The target was an internal virion protein, or possibly one domain of it.

Target sequence: MAGTETILLALTAASTAVGVVSDLKQANLAKRRAAEAAKQRELETQRQLAQLRRESAERKARNRALRAAYGGDSTSRSAFALQTENLRRDADNILAARVSGGSAVRGIQLQGKADSQAFKASAAQTAFAGGRTLLKSSNRSVSSSRPFSGRGATSY

Starting binder sequence: SIEELLKASSTEIKKILRKNIEELTEVEEEFPDDDEVRKFIEKLIKILRALLSNSPSEVVKIILELIN

A model of the two together, with the target as the first chain:
Amino acid sequence: MAGTETILLALTAASTAVGVVSDLKQANLAKRRAAEAAKQRELETQRQLAQLRRESAERKARNRALRAAYGGDSTSRSAFALQTENLRRDADNILAARVSGGSAVRGIQLQGKADSQAFKASAAQTAFAGGRTLLKSSNRSVSSSRPFSGRGATSY
Amino acid sequence: SIEELLKASSTEIKKILRKNIEELTEVEEEFPDDDEVRKFIEKLIKILRALLSNSPSEVVKIILELIN
Repeated sequence: MAGTETILLALTAASTAVGVVSDLKQANLAKRRAAEAAKQRELETQRQLAQLRRESAERKARNRALRAAYGGDSTSRSAFALQTENLRRDADNILAARVSGGSAVRGIQLQGKADSQAFKASAAQTAFAGGRTLLKSSNRSVSSSRPFSGRGATSY
Repeated sequence: SIEELLKASSTEIKKILRKNIEELTEVEEEFPDDDEVRKFIEKLIKILRALLSNSPSEVVKIILELIN
């Protein structure tokens, strides 16, 4: 075995190892980025819910104050219908924000998992490519000892 | 002399291989709960160690076994 062939195998393996390390670090980074993004989205959802609940509570307080000040003429069907619609709208908005926030967090987590798995697959492909190159280098060394008789010359 | 050049290159390549093993060991610690990734890294380290012992035929055997 020539020392040059051993050096070529070692260089190929070293290059493969660098690529694999890079891909695996990217897989871990993708997972960490998704975890942080999901956390930030959850905090954003909590702030949105707090705002919606505060606005609903303030609307209820104003309605109670108006009823206390002018309560005897509150039998208008239009005023009652508007109050009922506002409370229903508040409940719908709070529910929509909760569902949307939960769905967004799940989407971030799934995308991060997909990105991480893609980098792990790239690491495996890098290792397969390096392994095939190492096998070809061993076989090419054997094939290289055959005479290069010039297949192009046979068209001749 | 060509022998002196090959000795210097071999020494430098072995340093690179040892550094790669160290880096793979560090990366392995980033995946404490992923047994598939850890086993994959350990197989790669095995190959690099076979190259350090100047056993290219053993490297080929390990790669063929790991591909299957």

The site comprised two helical stretches of the target, Gly3 to Lys31 and Lys120 to Ser138, rich in alanine and other nonpolar residues. The binder was a three-helix minibinder of 68 residues. All structures were modelled, and each effect was inferred by comparing predicted interfaces rather than measured.

## Mutant 1

Computed for Leu24Phe, Phe31Trp and Ile41Leu together: much weaker binding than the starting design. Originally, binder Leu24 lay against target Val21, while binder Phe31 and Ile41 both met target Leu24. The mutant could not be placed reliably, and no single change could be blamed.

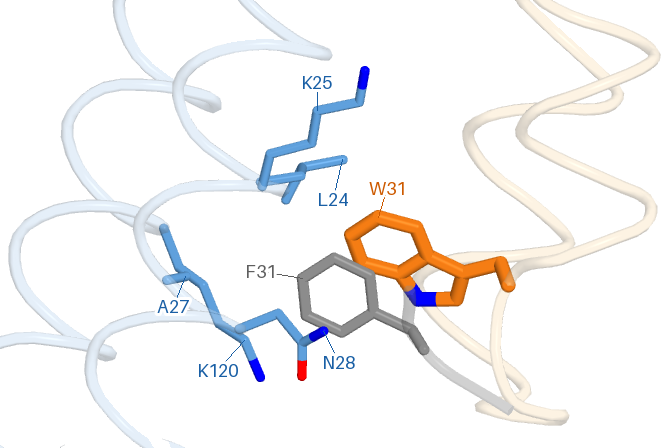
Phe31Trp near target Leu24, Asn28 and Lys120, with the old side chain gray, the new one orange and target residues blue. Only one of the repeated predictions is pictured each time, with dashes for its possible hydrogen bonds; the description keeps to bonds found in a majority of the models.

## Mutant 2

What Leu17Tyr, Glu23Asp and Leu44Phe did to predicted binding was weaken it greatly. Binder Leu17 and Glu23 had only grazed the target, whereas Leu44 rested on target Val20. The larger aromatic side chains may have crowded the interface, but no dependable model emerged to show this.

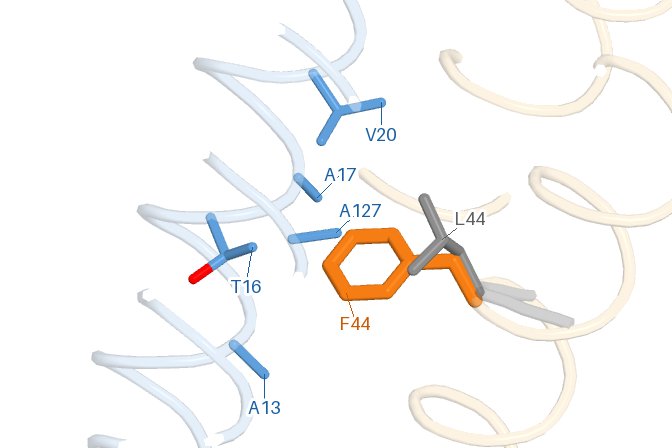
Leu44Phe overlaid on the earlier pose, near target Ala17, Val20 and Ala127.

## Mutant 3

Our calculations indicated that Asn54Leu disfavored complex formation. Either side chain at this loop position merely brushed target Thr6. Contacts shifted along the binder's first helix, with both gains and losses, and did not clearly explain the decline.

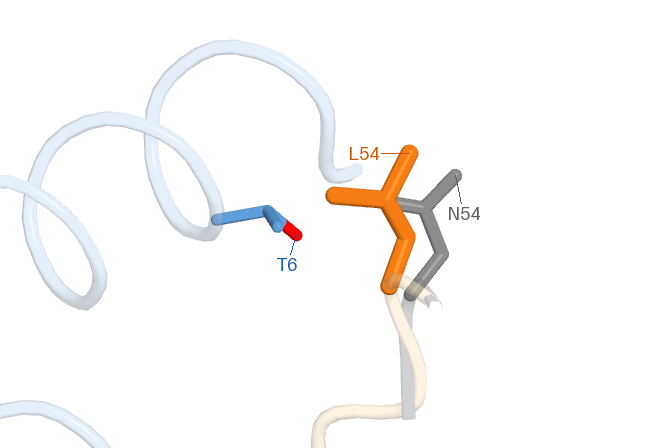
Asn54Leu beside target Thr6.

## Mutant 4

Computed for Val27Trp: far weaker binding. Valine, in the binder's first helix, had nestled against target Val21, Leu24 and Lys25. The mutant had no reliable bound arrangement, suggesting that the indole ring was too large for this space.

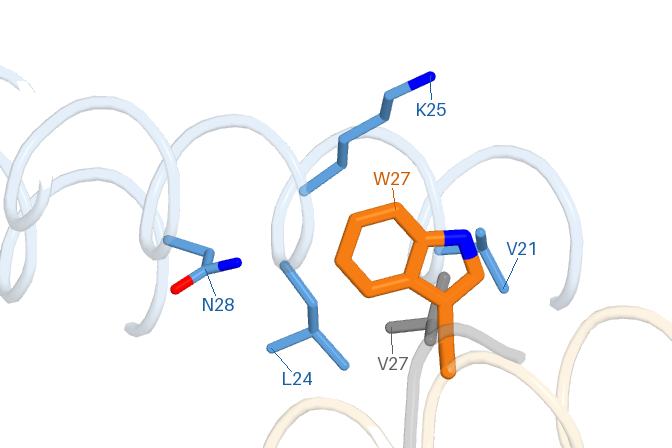
Val27Trp among target Val21, Leu24, Lys25 and Asn28.

## Mutant 5

The predicted effect of Glu23Tyr was to weaken binding sharply. The binder's glutamate had scarcely reached target Val21, and the mutant's placement was uncertain. Lost charge or added bulk could have mattered, but so light a contact explained little.

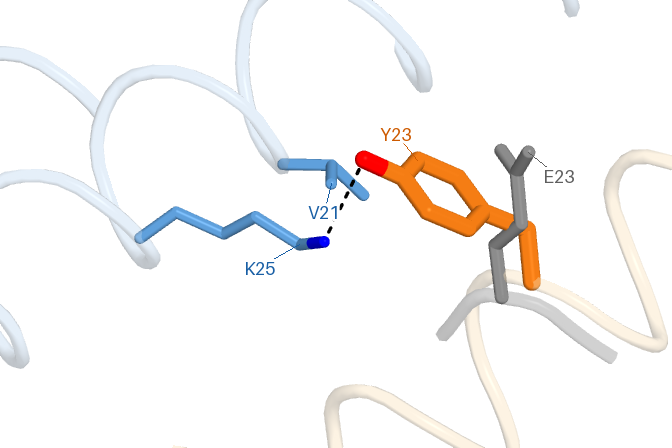
Glu23Tyr near target Val21 and Lys25.

## Mutant 6

Our calculations indicated that Leu24Phe, now alone, favored complex formation, and this mutant became the current lead. Where leucine had met only target Val21, the ring spread over Ala17, Val20 and Val21. Binder Leu66 also reached target Phe128, although Asn20, Val37 and Leu44 each lost a contact. The broader nonpolar coverage probably outweighed these losses, and mutant 1 had evidently suffered from its other changes or their combination.

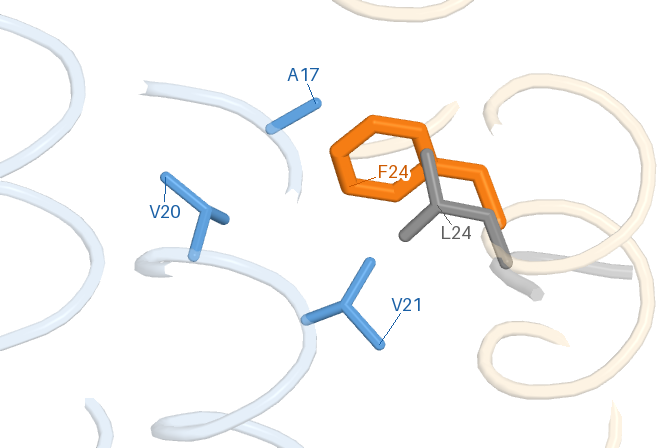
Leu24Phe against target Ala17, Val20 and Val21.

## Mutant 7

Computed for Asp34Gln, Ile41Thr and Leu51Phe: much weaker binding than the current lead. These changes removed the charge that paired with target Lys120, made a side chain on target Leu24 smaller and more polar, and added bulk near target Leu9 and Ala13. No trustworthy complex was obtained, and their effects could not be separated.

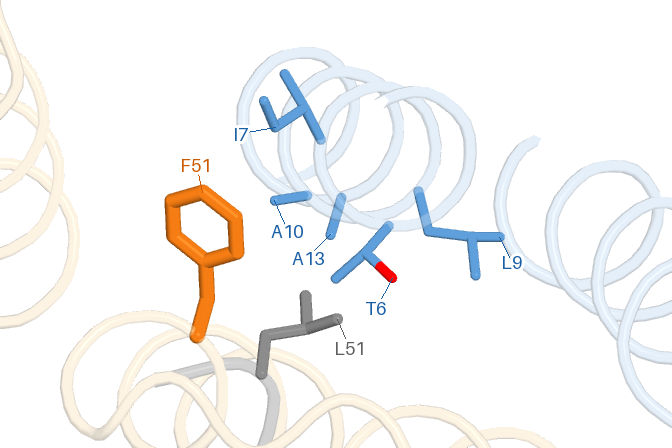
Leu51Phe near target Leu9, Ala10 and Ala13.

## Mutant 8

What Val60Leu did to modelled binding was weaken it. This residue of the binder's third helix exchanged its contact with target Leu135 for one with Ser138, and binder Leu66 left target Phe128. Trading a nonpolar partner for a polar one plausibly accounted for the cost.

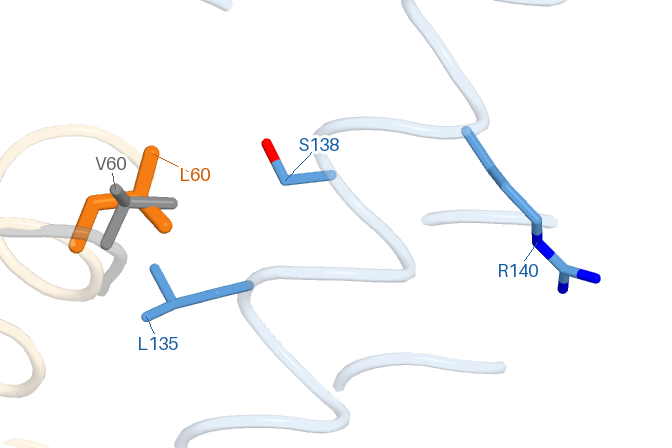
Val60Leu near target Leu135 and Ser138.

## Mutant 9

Our calculations indicated that Glu30Tyr, Leu51Lys and Leu66Arg strongly disfavored complex formation. Binder Glu30 had hydrogen-bonded to target Asn28, while the leucines lay near target Leu9 and on Phe128, respectively. Charges beside these nonpolar residues may have been costly, but the mutant's position was too uncertain to tell.

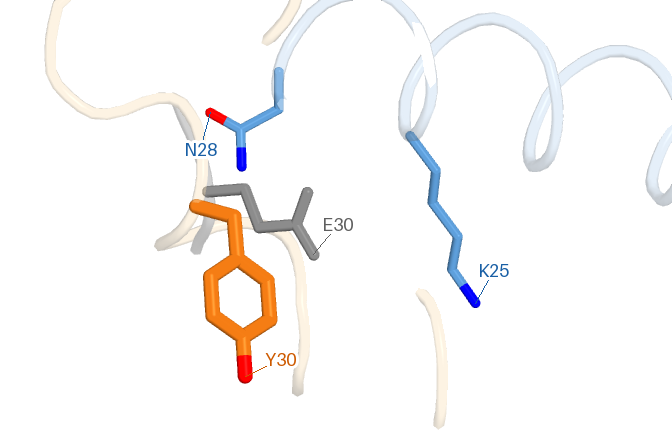
Glu30Tyr superimposed on the earlier pose, near target Lys25 and Asn28.

## Mutant 10

Computed for Ile67Gln: essentially unaltered binding. Near the binder's C terminus, isoleucine had only skimmed the target. Glutamine lay against target Phe128 and hydrogen-bonded to its backbone, but binder Leu66 lost its contact there, perhaps cancelling the gain. The change was not kept.

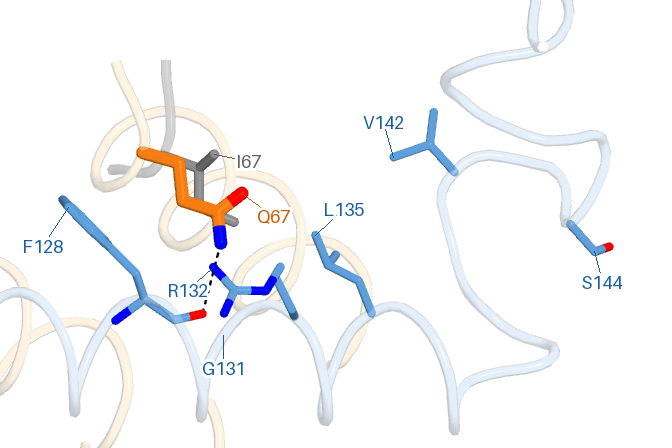
Ile67Gln near target Phe128, Gly131, Arg132 and Leu135.

## Mutant 11

The predicted effect of Ser55Asp was to strengthen binding, and it joined the current lead. Neither residue at this loop position touched the target consistently, so contacts did not explain the gain. Aspartate might have stabilized the start of the third helix or complemented the target's net positive charge.

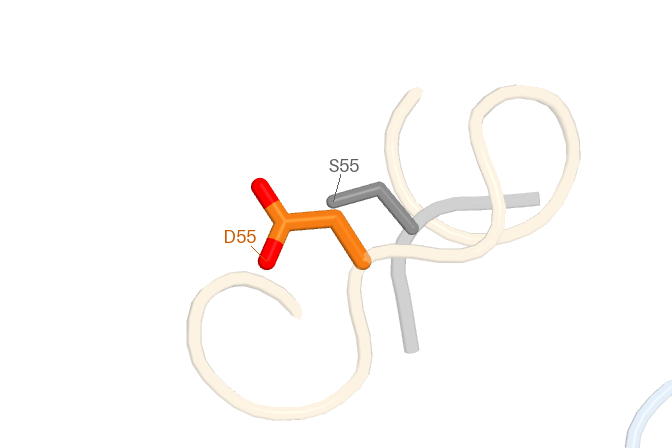
Ser55Asp, with no target residue close enough to be drawn.

## Mutant 12

Our calculations indicated that Ser10Met was about neutral toward complex formation. Serine had no lasting partner, whereas methionine reached target Thr6, Ile7 and Ala10, and binder Leu17 settled on target Ala14. Extra packing at this end of the site apparently added little, and serine was retained.

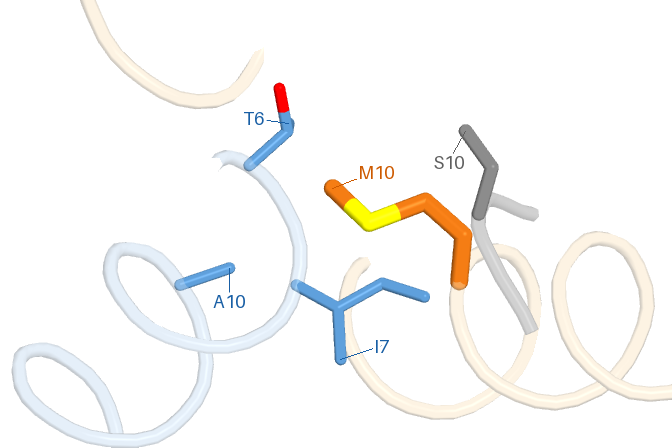
Ser10Met beside target Thr6, Ile7 and Ala10.

## Mutant 13

Computed for Phe24Arg: far weaker binding. The binder's ring had covered target Ala17, Val20 and Val21, a patch offering no partner for a charge. The mutant could not be docked with confidence, consistent with a need for a nonpolar residue here.

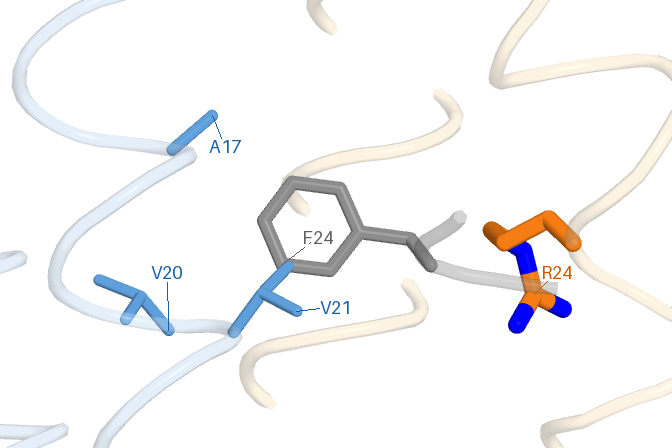
Phe24Arg overlaid on the earlier pose, near target Ala17, Val20 and Val21.

## Mutant 14

Together, Leu17His, Asn20Leu and Val60Ile were predicted to strengthen binding, and all entered the current lead. Binder His17 hydrogen-bonded to the backbone of target Ala10, which leucine had only grazed. Leu20 extended asparagine's contact with target Ala17 to Ala14 and Val18. Ile60, branched near the backbone like valine, reached target Ser138 while keeping Leu135, as leucine had not. Binder Ile13 also met target Ala10, and Glu23 formed a salt bridge with target Lys25. No change could be credited individually.

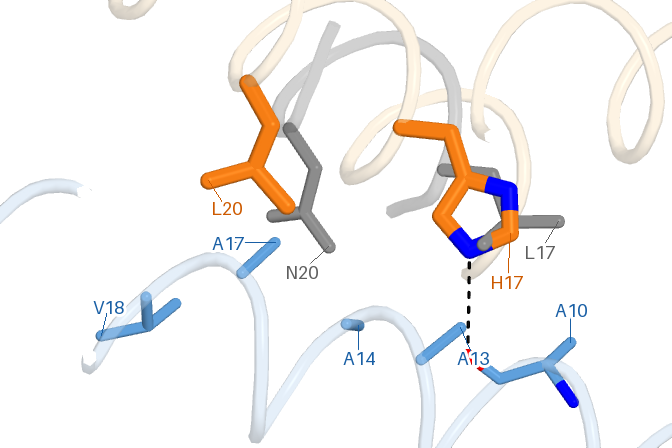
Asn20Leu and Leu17His along target Ala10, Ala14, Ala17 and Val18.

## Mutant 15

Our calculations indicated that Ser9Leu neither favored nor disfavored complex formation appreciably. Leucine turned a glancing contact with target Ile7 into closer packing, again suggesting little to gain near the binder's N terminus. It was not adopted.

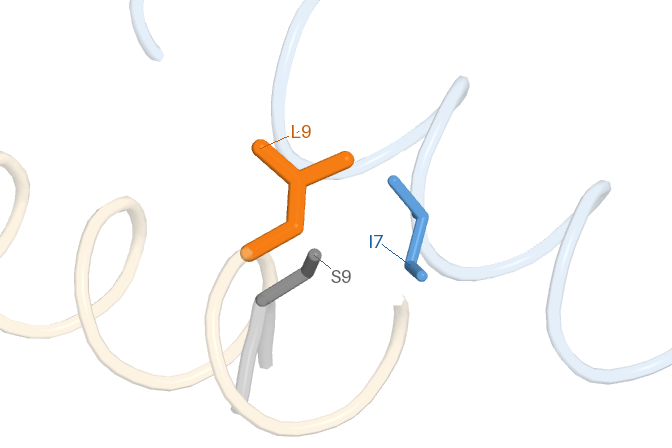
Ser9Leu beside target Ile7.

## Mutant 16

Computed for His17Glu, Phe31Pro and Val37Asp: much weaker binding. Binder His17 had bonded to the target backbone, Phe31 had spanned target Leu24, Asn28 and Lys120, and Val37 had leaned on Lys120. No reliable complex resulted. Lost packing, new charges or a distorted loop could each have contributed.

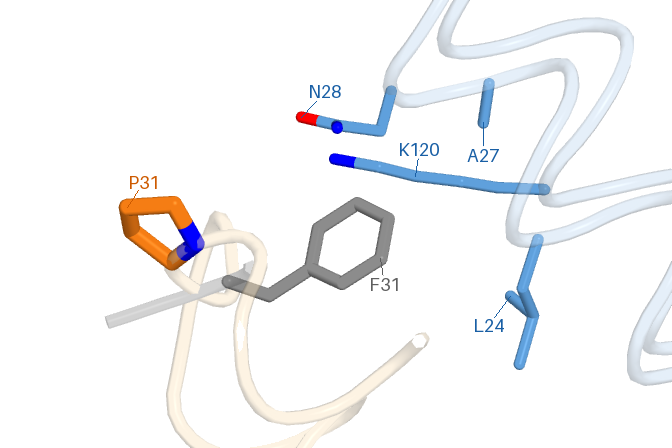
Phe31Pro superimposed on the earlier pose, near target Leu24, Asn28 and Lys120.

## Mutant 17

What Glu30Gly, Phe40Met and Ile67Arg did to predicted binding was leave it roughly as it was. Binder residue 30 exchanged its hydrogen bond to target Asn28 for one from its own backbone to Lys31. Met40 kept target Val20, Ala123 and Ala127, trading Ala124 for Leu24, while Arg67 lost isoleucine's contact with target Gly131. Binder Val37 regained target Leu24, and Ile60 lost Leu135. Gains and losses may have balanced, and the set was not kept.

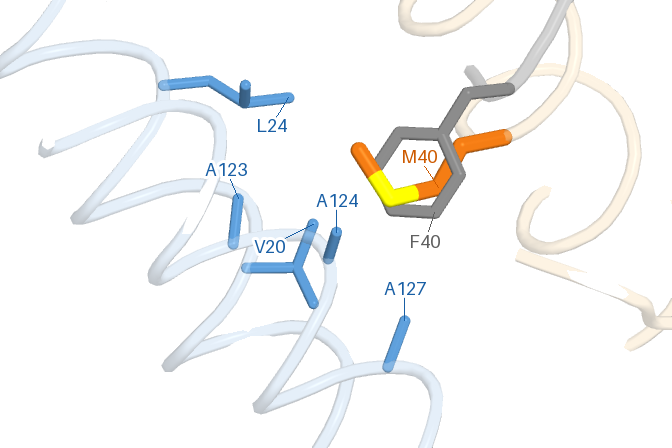
Phe40Met among target Val20, Leu24, Ala123 and Ala127.

## Mutant 18

Our calculations indicated that Val27Gln disfavored complex formation. Glutamine kept valine's contact with target Lys25 but not with target Leu24, which binder Phe24 now touched, and binder Glu30 no longer rested against target Asn28. Together with Val27Trp, this suggested a preference for a compact nonpolar side chain.

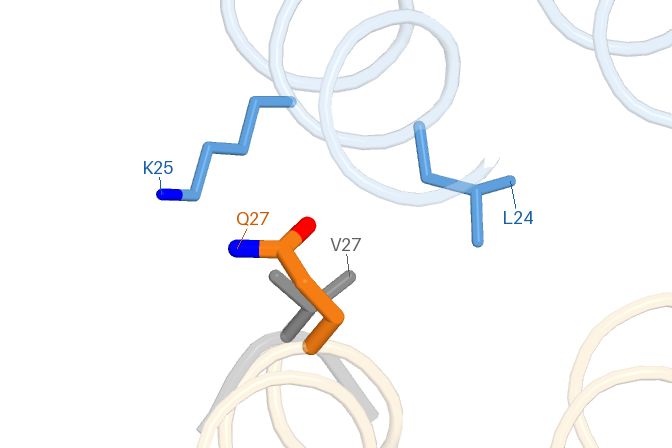
Val27Gln beside target Leu24 and Lys25.

## Final design and target preferences

Mutant 14 was the best design overall, carrying Leu17His, Asn20Leu, Leu24Phe, Ser55Asp and Val60Ile. Its interface was modelled confidently, and its predicted binding was far stronger than that of the starting design.

Final binder sequence: SIEELLKASSTEIKKIHRKLIEEFTEVEEEFPDDDEVRKFIEKLIKILRALLSNDPSEVIKIILELIN

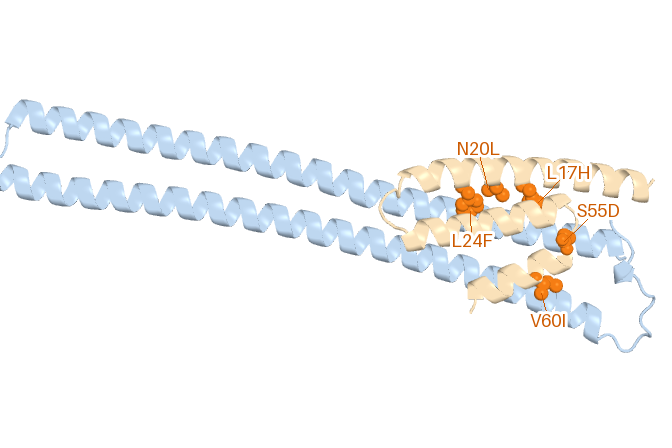
The final complex, with the target pale blue, the binder pale orange and side chains differing from the start as orange spheres.

The predictions favored nonpolar coverage of the target from Ala14 to Leu24, with phenylalanine at binder position 24 and compact valine at 27. Binder His17, Leu20 and Ile60 were favored as a group, and Asp55 without direct contact. In the final model, binder Phe31 and Ile41 covered target Leu24, and Phe40 bridged the two target stretches. Aliphatic residues at binder positions 60, 63 and 64 gathered around target Leu135. Acidic side chains at binder positions 23, 30 and 34 paired with target Lys25, Asn28 and Lys120, respectively.

Extra packing from binder positions 9 and 10 brought no clear predicted benefit, and position 67 tolerated polar residues. The predictions argued against arginine at binder position 24, bulky or polar side chains at 27, tyrosine at 23, and leucine at 54 or 60.